A binder for this site on the DUF3558 domain-containing protein from Amycolatopsis faces mixed chemistry. Aromatic and aliphatic side chains share the target's strands with arginines and a glutamate, and a short helix and several loops border them. Covering such a surface means burying nonpolar groups while finding partners for polar ones that lose their water. All structures and outcomes described here are computed predictions, and none has been measured.

Target sequence: MALTGLAAVLSAAACAGPTDTAPPGTTPPPVPITARPLDLTRYVPAPCSMVPVALTERLGLTRREERHENVLIGAGTQAQCRISAAPPLTGVAELRLYPASRPLPLLTGVTPAPTPTSVGAYPAAQWILSTGRDGSATSCHSIVDVAPGQGFSVLVNGPAGEAIEKSCARARHLAESILAGLLT

Starting minibinder, 68 residues: MELLKIYSLDDGRAITYPKDITLEELKELIKLAFDDPDPVRFKVEDEDGKPVAILRLDYSNDILEEVI

Backbone model:
């Protein structure tokens, strides 16, 4: 009479490699946008109209400049709202519109890697970029895809010596405020 | 996967990206990453730090081109 048997459990570790095949020269298919598609094209002539003045003024960002970076026949125009501190202060916020592309898929395989998130119901990313050889982080992007062929990004560069987490919080807050305006 | 590094010649901001990216995707990535209108020239290096190219982004015509 004996029921003493140690069964050795053999663990078969099947490592399935990640799917890493993307066609050369293309990005992977974009993440689907399940919320209502938004249309940024009507803001291209005046991108600063999307950015709340009171919010940027509370940040000390008072010099507004609209820029249009290109005119491509049949491809559309990138438009920017750059808002900077008045000298001798430093700091910048910049809204950039992507009326003919989604910016999130561009970041595939890029270093430093973005952190996936959402802004409202829309796919987004936080992306921290360093400057200089000392590796200090100086810019934080909040990047939001709003339609199959459209997105926007918000950059914040804070004053010198400010923690990057503050720039990231401001970039997210601006992106949320811009998105809230688009939803009305 | 083979990677390249690109950085602004004006302020040294840098990213690394997959070599198989298209030129159009690289242009859009540059504009996303280097959104200061002052830096228009960029250096590309391989993983070993060897020079690969110097690029110019012509914002007026939205053209990314190699500088000889």
């Amino acid at each position: 009479m004996a029921l003493t048997g140690l069964a050795a459990v053999l663990s078969a570790a099947a490592c399935a490699g990640p799917t890493d095949t993307a066609p050369p020269g293309t990005t992977p298919p974009p993440v689907p946008i399940t919320a209502r598609p938004l249309d940024l094209t009507r803001y291209v002539p005046a991108p600063c109209s999307m950015v709340p003045v009171a919010l940027t003024e509370r940040l000390g960002l008072t010099r507004r400049e609209e820029r249009h970076e290109n005119v491509l026949i049949g491809a559309g125009t990138q438009a920017q709202c750059r808002i900077s501190a008045a000298p001798p202060l430093t700091g910048v916020a910049e809204l950039r519109l992507y009326p003919a592309s989604r910016p999130l898929p561009l970041l595939t395989g890029v270093t430093p890697a973005p952190t996936p998130t959402s802004v409202g119901a829309y796919p987004a990313a936080q992306w921290i970029l360093s400057t200089g050889r000392d590796g200090s982080a100086t810019s934080c992007h909040s990047i939001v895809d709003v339609a199959p062929g459209q997105g926007f990004s918000v950059l914040v560069n804070g004053p010198a010596g400010e923690a990057i987490e503050k720039s990231c919080a401001r970039a997210r807050h601006l992106a949320e405020s811009i998105l809230a305006g688009l939803l009305t | 996967m083979e990677l390249l590094k690109i950085y602004s010649l004006d302020d040294g901001r840098a990213i690394t990206y997959p070599k198989d990216i298209t030129l159009e995707e690289l242009k859009e990535l540059i504009k996303l990453a280097f959104d200061d209108p002052d830096p228009v020239r960029f250096k590309v290096e391989d993983e070993d730090g060897k020079p690969v190219a110097i690029l110019r982004l012509d914002y007026s015509n939205d053209i990314l081109e190699e500088v000889i």

The first variant carries L29Y in the binder's first helix, where the leucine rests against target V110. It is predicted to bind far worse than the starting design, which remains the current lead. No reliable placement on the target emerges, so there are no new contacts to read. A plausible inference is that tyrosine is too bulky or too polar for the space beside the valine.

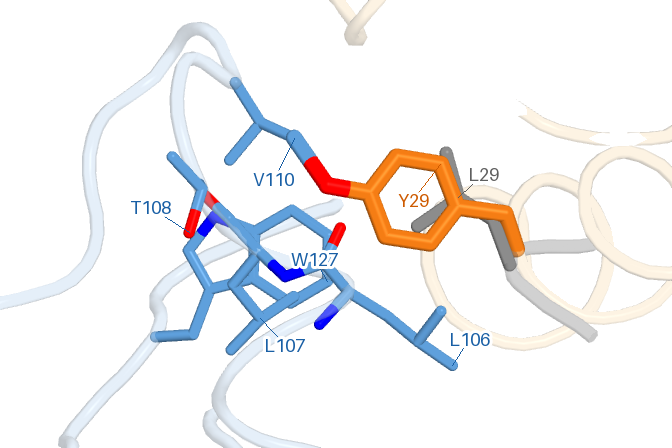
Binder edit L29Y near target L106, L107, V110 and W127, with the old side chain in gray, the new one in orange and target residues in blue. These views use one predicted model apiece and draw its polar contacts as dashes; the description keeps to bonds found in a majority of the models.

L3K changes a leucine in the binder's first strand that has no consistent contact with the target. The edit is predicted to stabilize the complex greatly, and this variant becomes the current lead. K3 hydrogen bonds to the backbone of target G109, probably because its long side chain carries a donor to a loop that leucine could not engage. Elsewhere, binder R13, I15 and K31 gain contacts with target S139, L129 and E69, respectively, while binder L32 loses target W127.

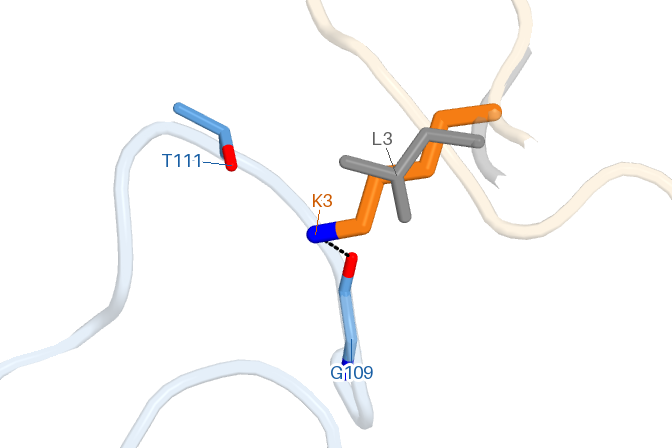
Binder edit L3K with target G109 and T111.

E28R and L32V come together in the first helix. Binder E28 hydrogen bonds to target Q78 and lies against L106, while binder L32 sits among target Y98, P103, L106, L107 and I143. The variant is predicted to bind worse than the current lead. R28 keeps only target L106, and V32 keeps only Y98 while adding a backbone hydrogen bond to target R96. Either the lost bond to Q78 or the thinner nonpolar packing could be responsible.

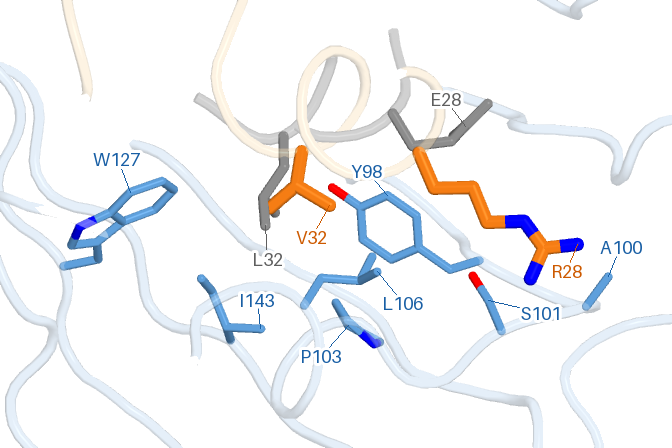
Binder edits E28R and L32V with target Y98, P103, L106 and I143.

In the binder's second strand, A14E replaces an alanine that only grazes target T111, P112, L129 and S130. Predicted binding is essentially unchanged, and the edit is not kept. E14 pairs its backbone with that of target S130 and touches G132. Backbone pairing needs no glutamate, which may be why the larger side chain adds little.

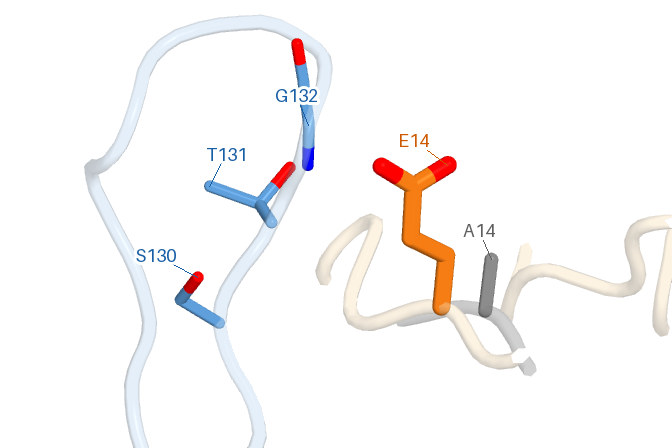
Binder edit A14E with target S130, T131 and G132.

The next variant combines A33E, at a helix position touching target W127, with Y59R, at a loop position in marginal contact with target R67, E69, Q80 and R96. Together they are predicted to destabilize the complex severely, and the binder cannot be placed with any certainty. A carboxylate pressed against tryptophan could be costly, as could an arginine near the target's own arginines, but the two effects are not separated.

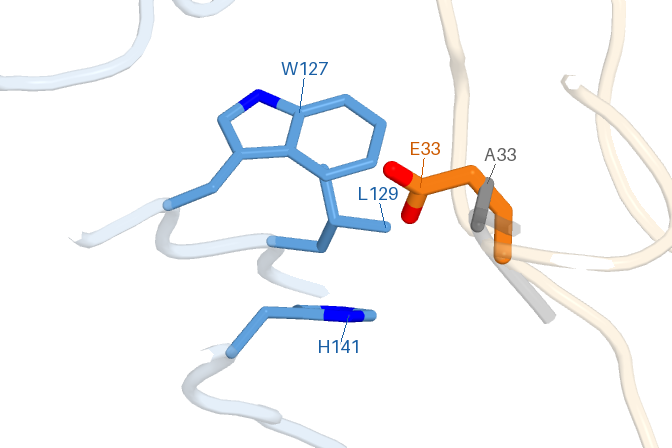
Binder edit A33E, with the variant overlaid on the earlier design's pose, near target W127, L129 and H141.

T16S removes a methyl group from a second-strand residue that holds target T111 through both backbone pairing and a side-chain hydrogen bond. The variant is predicted to bind about as well as the current lead, which stays in place. S16 retains the backbone pairing but not the side-chain bond, and binder K3 picks up a hydrogen bond to target T111. The backbone thus seems to matter most at this position.

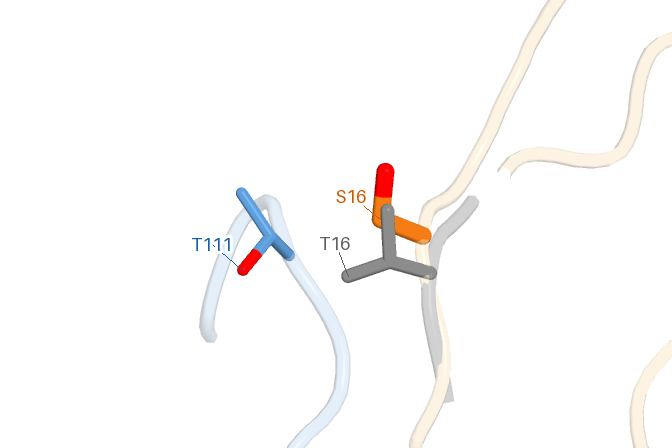
Binder edit T16S with target T111.

I15D and E28V alter the second strand and the first helix. Binder I15 lies against target V110, W127 and L129, and binder E28 contacts target Q78 and L106. This pair is predicted to bind far worse, with no dependable bound arrangement. Burying aspartate on a nonpolar patch is a likely penalty, although valine's inability to hydrogen bond through its side chain may contribute.

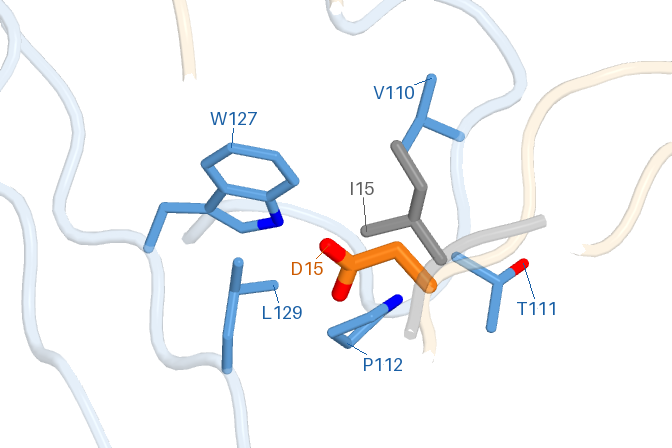
Binder edit I15D, with the variant overlaid on the earlier design's pose, near target V110, W127 and L129.

R13M replaces a second-strand arginine that touches target A137 and hydrogen bonds to S139. The edit is predicted to destabilize the complex. M13 settles against target L129 and S130, while binder I15 loses its own contact with L129. Methionine appears to give up a polar interaction in exchange for packing that a neighbor partly supplied already.

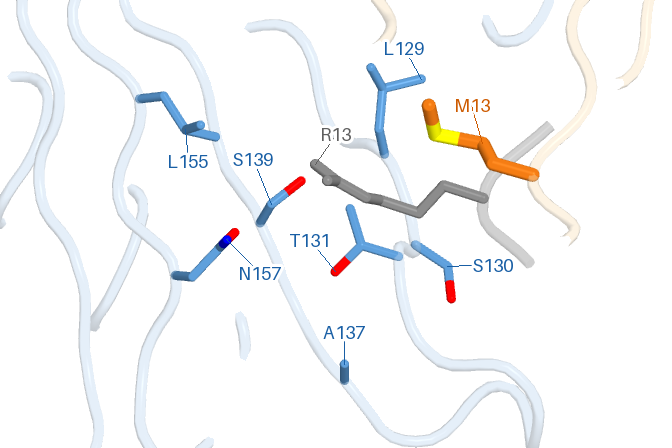
Binder edit R13M with target L129, S130, A137 and S139.

K31R and D62K both involve residues near target E69. Binder K31, in the first helix, forms a salt bridge with it, hydrogen bonds to target Q78 and lies against the like-charged R96. Binder D62, in the fifth strand, brings its own negative charge up to E69. The variant is predicted to bind worse. The binder shifts, with R31 keeping the salt bridge, touching target L72 and bonding through its backbone to R96, and K62 resting on target N70 and L72. Binder D35 loses its salt bridge to target R82, and binder D36 its hydrogen bond to target Q80. These losses may outweigh any relief of repulsion.

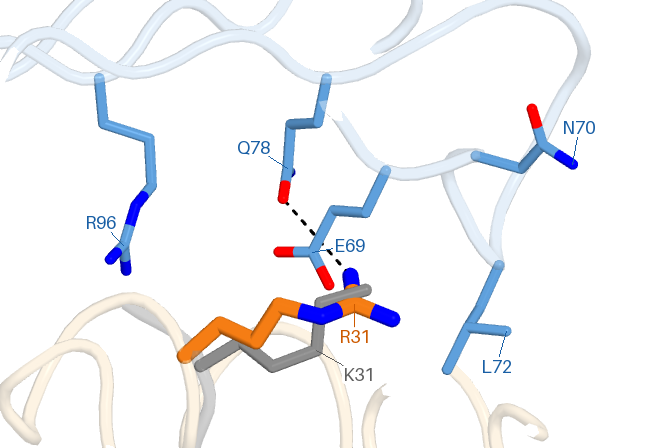
Binder edit K31R, with the old binder overlaid on the new pose, near target E69, L72, Q78 and R96.

Another variant pairs G12A with K31Q. Binder G12, in the second strand, makes a backbone hydrogen bond with target G132, and K31 has the contacts just described. A large destabilization of the complex is predicted. The binder again moves, A12 has no lasting contact, and Q31 makes only a backbone hydrogen bond to target R96. Removing the lysine's charge or the glycine's backbone freedom could each explain the result.

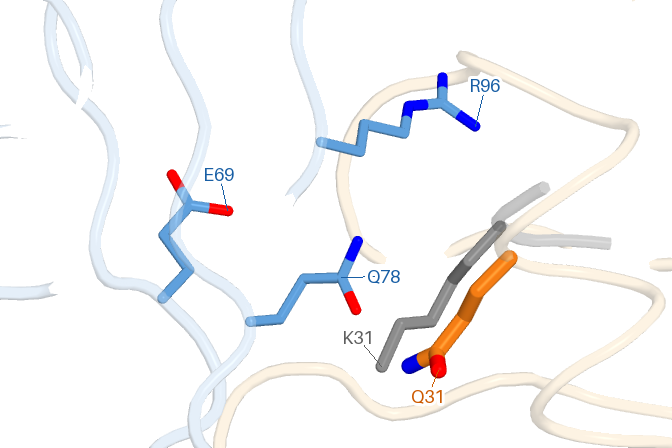
Binder edit K31Q with target E69, Q78 and R96.

E28A and L29A shorten adjacent helix residues, the first contacting target Q78 and L106 and the second target V110. The variant is predicted to bind far worse than the current lead and finds no well-defined position on the target. Alanines probably leave this face of the helix underfilled, though neither edit is tested alone.

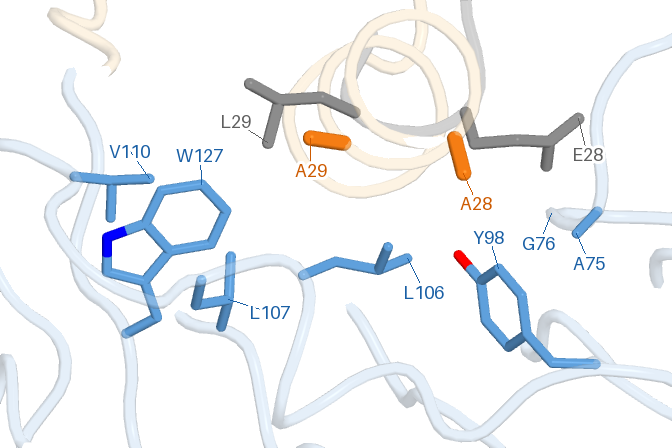
Binder edits E28A and L29A with target Y98, L106, L107 and V110.

I15F and D36S act on separate parts of the site. Binder I15 meets target V110, W127 and L129. Binder D36, in a loop, forms a salt bridge with target R67 and hydrogen bonds to Q80, and its backbone bond to target E94 leaves the two carboxylates close together. The variant is predicted to bind better and becomes the current lead, carrying K3 forward as well. F15 lies against target W127 and L129, while S36 hydrogen bonds to target Q80 and E94 and, through its backbone, to R67 and E94. The ring may suit the nonpolar patch, and serine may turn a repulsion into a hydrogen bond, but the credit cannot be divided.

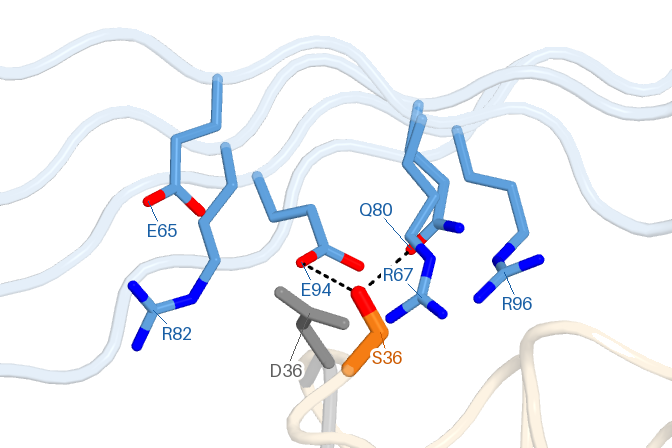
Binder edit D36S with target R67, Q80, R82 and E94.

F15Y adds a hydroxyl to the ring that contacts target W127 and L129. This edit is predicted to destabilize the complex greatly, leaving no trustworthy bound structure. The hydroxyl may lack room or a hydrogen-bonding partner, a reading consistent with the earlier variant containing aspartate here.

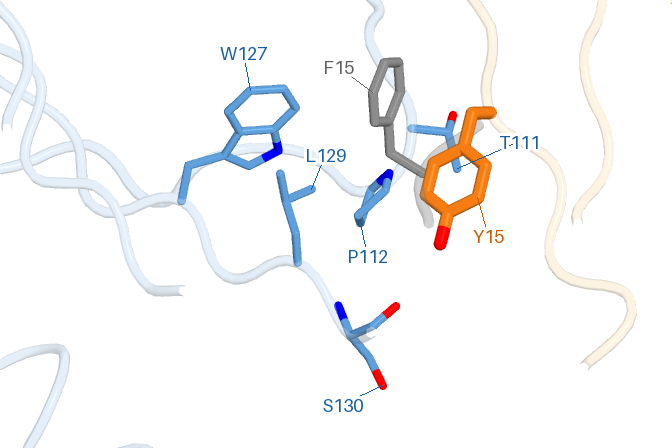
Binder edit F15Y with target P112, W127 and L129.

A14E and T16S now appear together. In the current lead, binder A14 pairs with the backbone of target S130, and binder T16 bonds to target T111 through backbone and side chain. Predicted binding stays about level, so neither edit is retained. Both backbone pairings persist, E14 adds a hydrogen bond to the backbone of target G132, and S16 lacks the side-chain bond. As with the separate edits, the main chain seems to do the work.

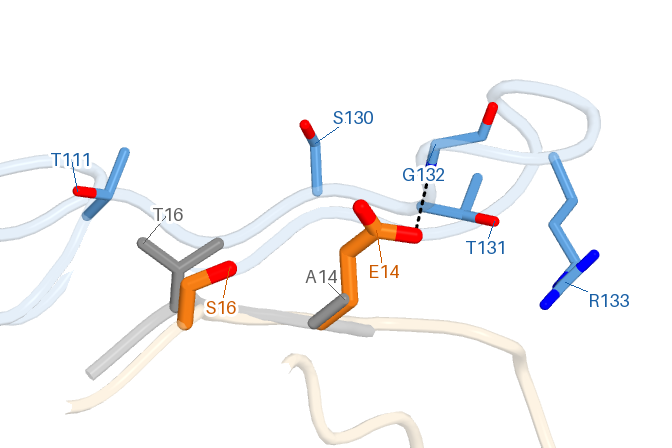
Binder edits A14E and T16S with target T111, S130 and G132.

E28F puts an aromatic ring in place of the helix glutamate that bonds to target Q78 and touches L106. The variant is predicted to bind worse. F28 contacts target Y98 and L106, but the bond to Q78 is gone. Added packing apparently does not repay that loss, which fits the other variants that replace E28.

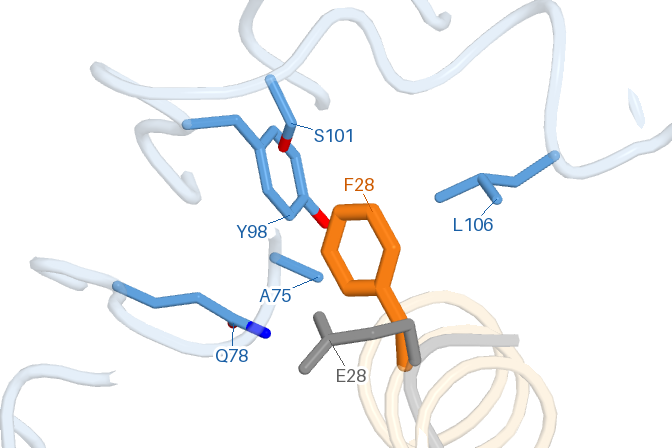
Binder edit E28F with target Q78, Y98 and L106.

The best design overall carries L3K, I15F and D36S. It is predicted to bind far better than the starting design, and its interface is modelled with confidence.

Final sequence: MEKLKIYSLDDGRAFTYPKDITLEELKELIKLAFDSPDPVRFKVEDEDGKPVAILRLDYSNDILEEVI

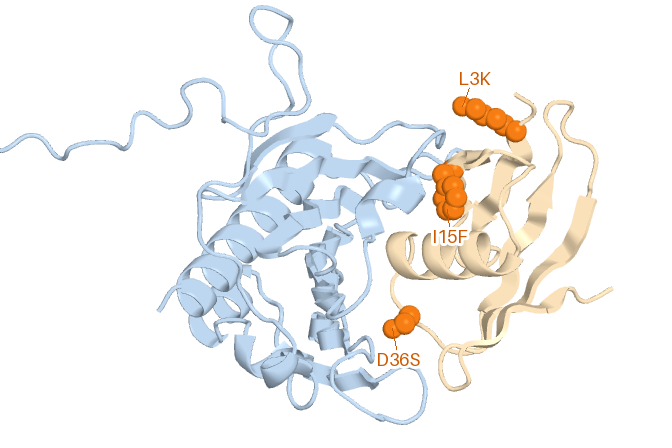
The whole final complex, with the target in pale blue, the binder in pale orange and side chains that differ from the start as orange spheres.

The predictions favor a binder with a closely fitted nonpolar center. Binder F15 covers target W127 and L129, binder L29 meets target L106 and V110, binder L32 reaches target Y98, P103, L107 and I143, and the small binder A33 sits against target W127. Beside this center, binder positions 14 and 16 pair with the target's backbone and tolerate the side-chain changes tried.

Around the rim, the predictions favor specific polar partners: lysine at binder position 3 for target G109, which is the clearest single gain, arginine at 13 for target S139, and glutamate at 28 for target Q78. Lysine at binder position 31 for target E69, neutral serine at 36 beside target E94 and glycine at 12 are also preferred, though this evidence, like that for positions 32 and 33, comes only from paired edits. The changes to avoid are polar groups at binder position 15, tyrosine at 29, probably a charge at 33 or smaller residues at 29 and 32, and any trade of the hydrogen bonds at 13 and 28 for nonpolar contact.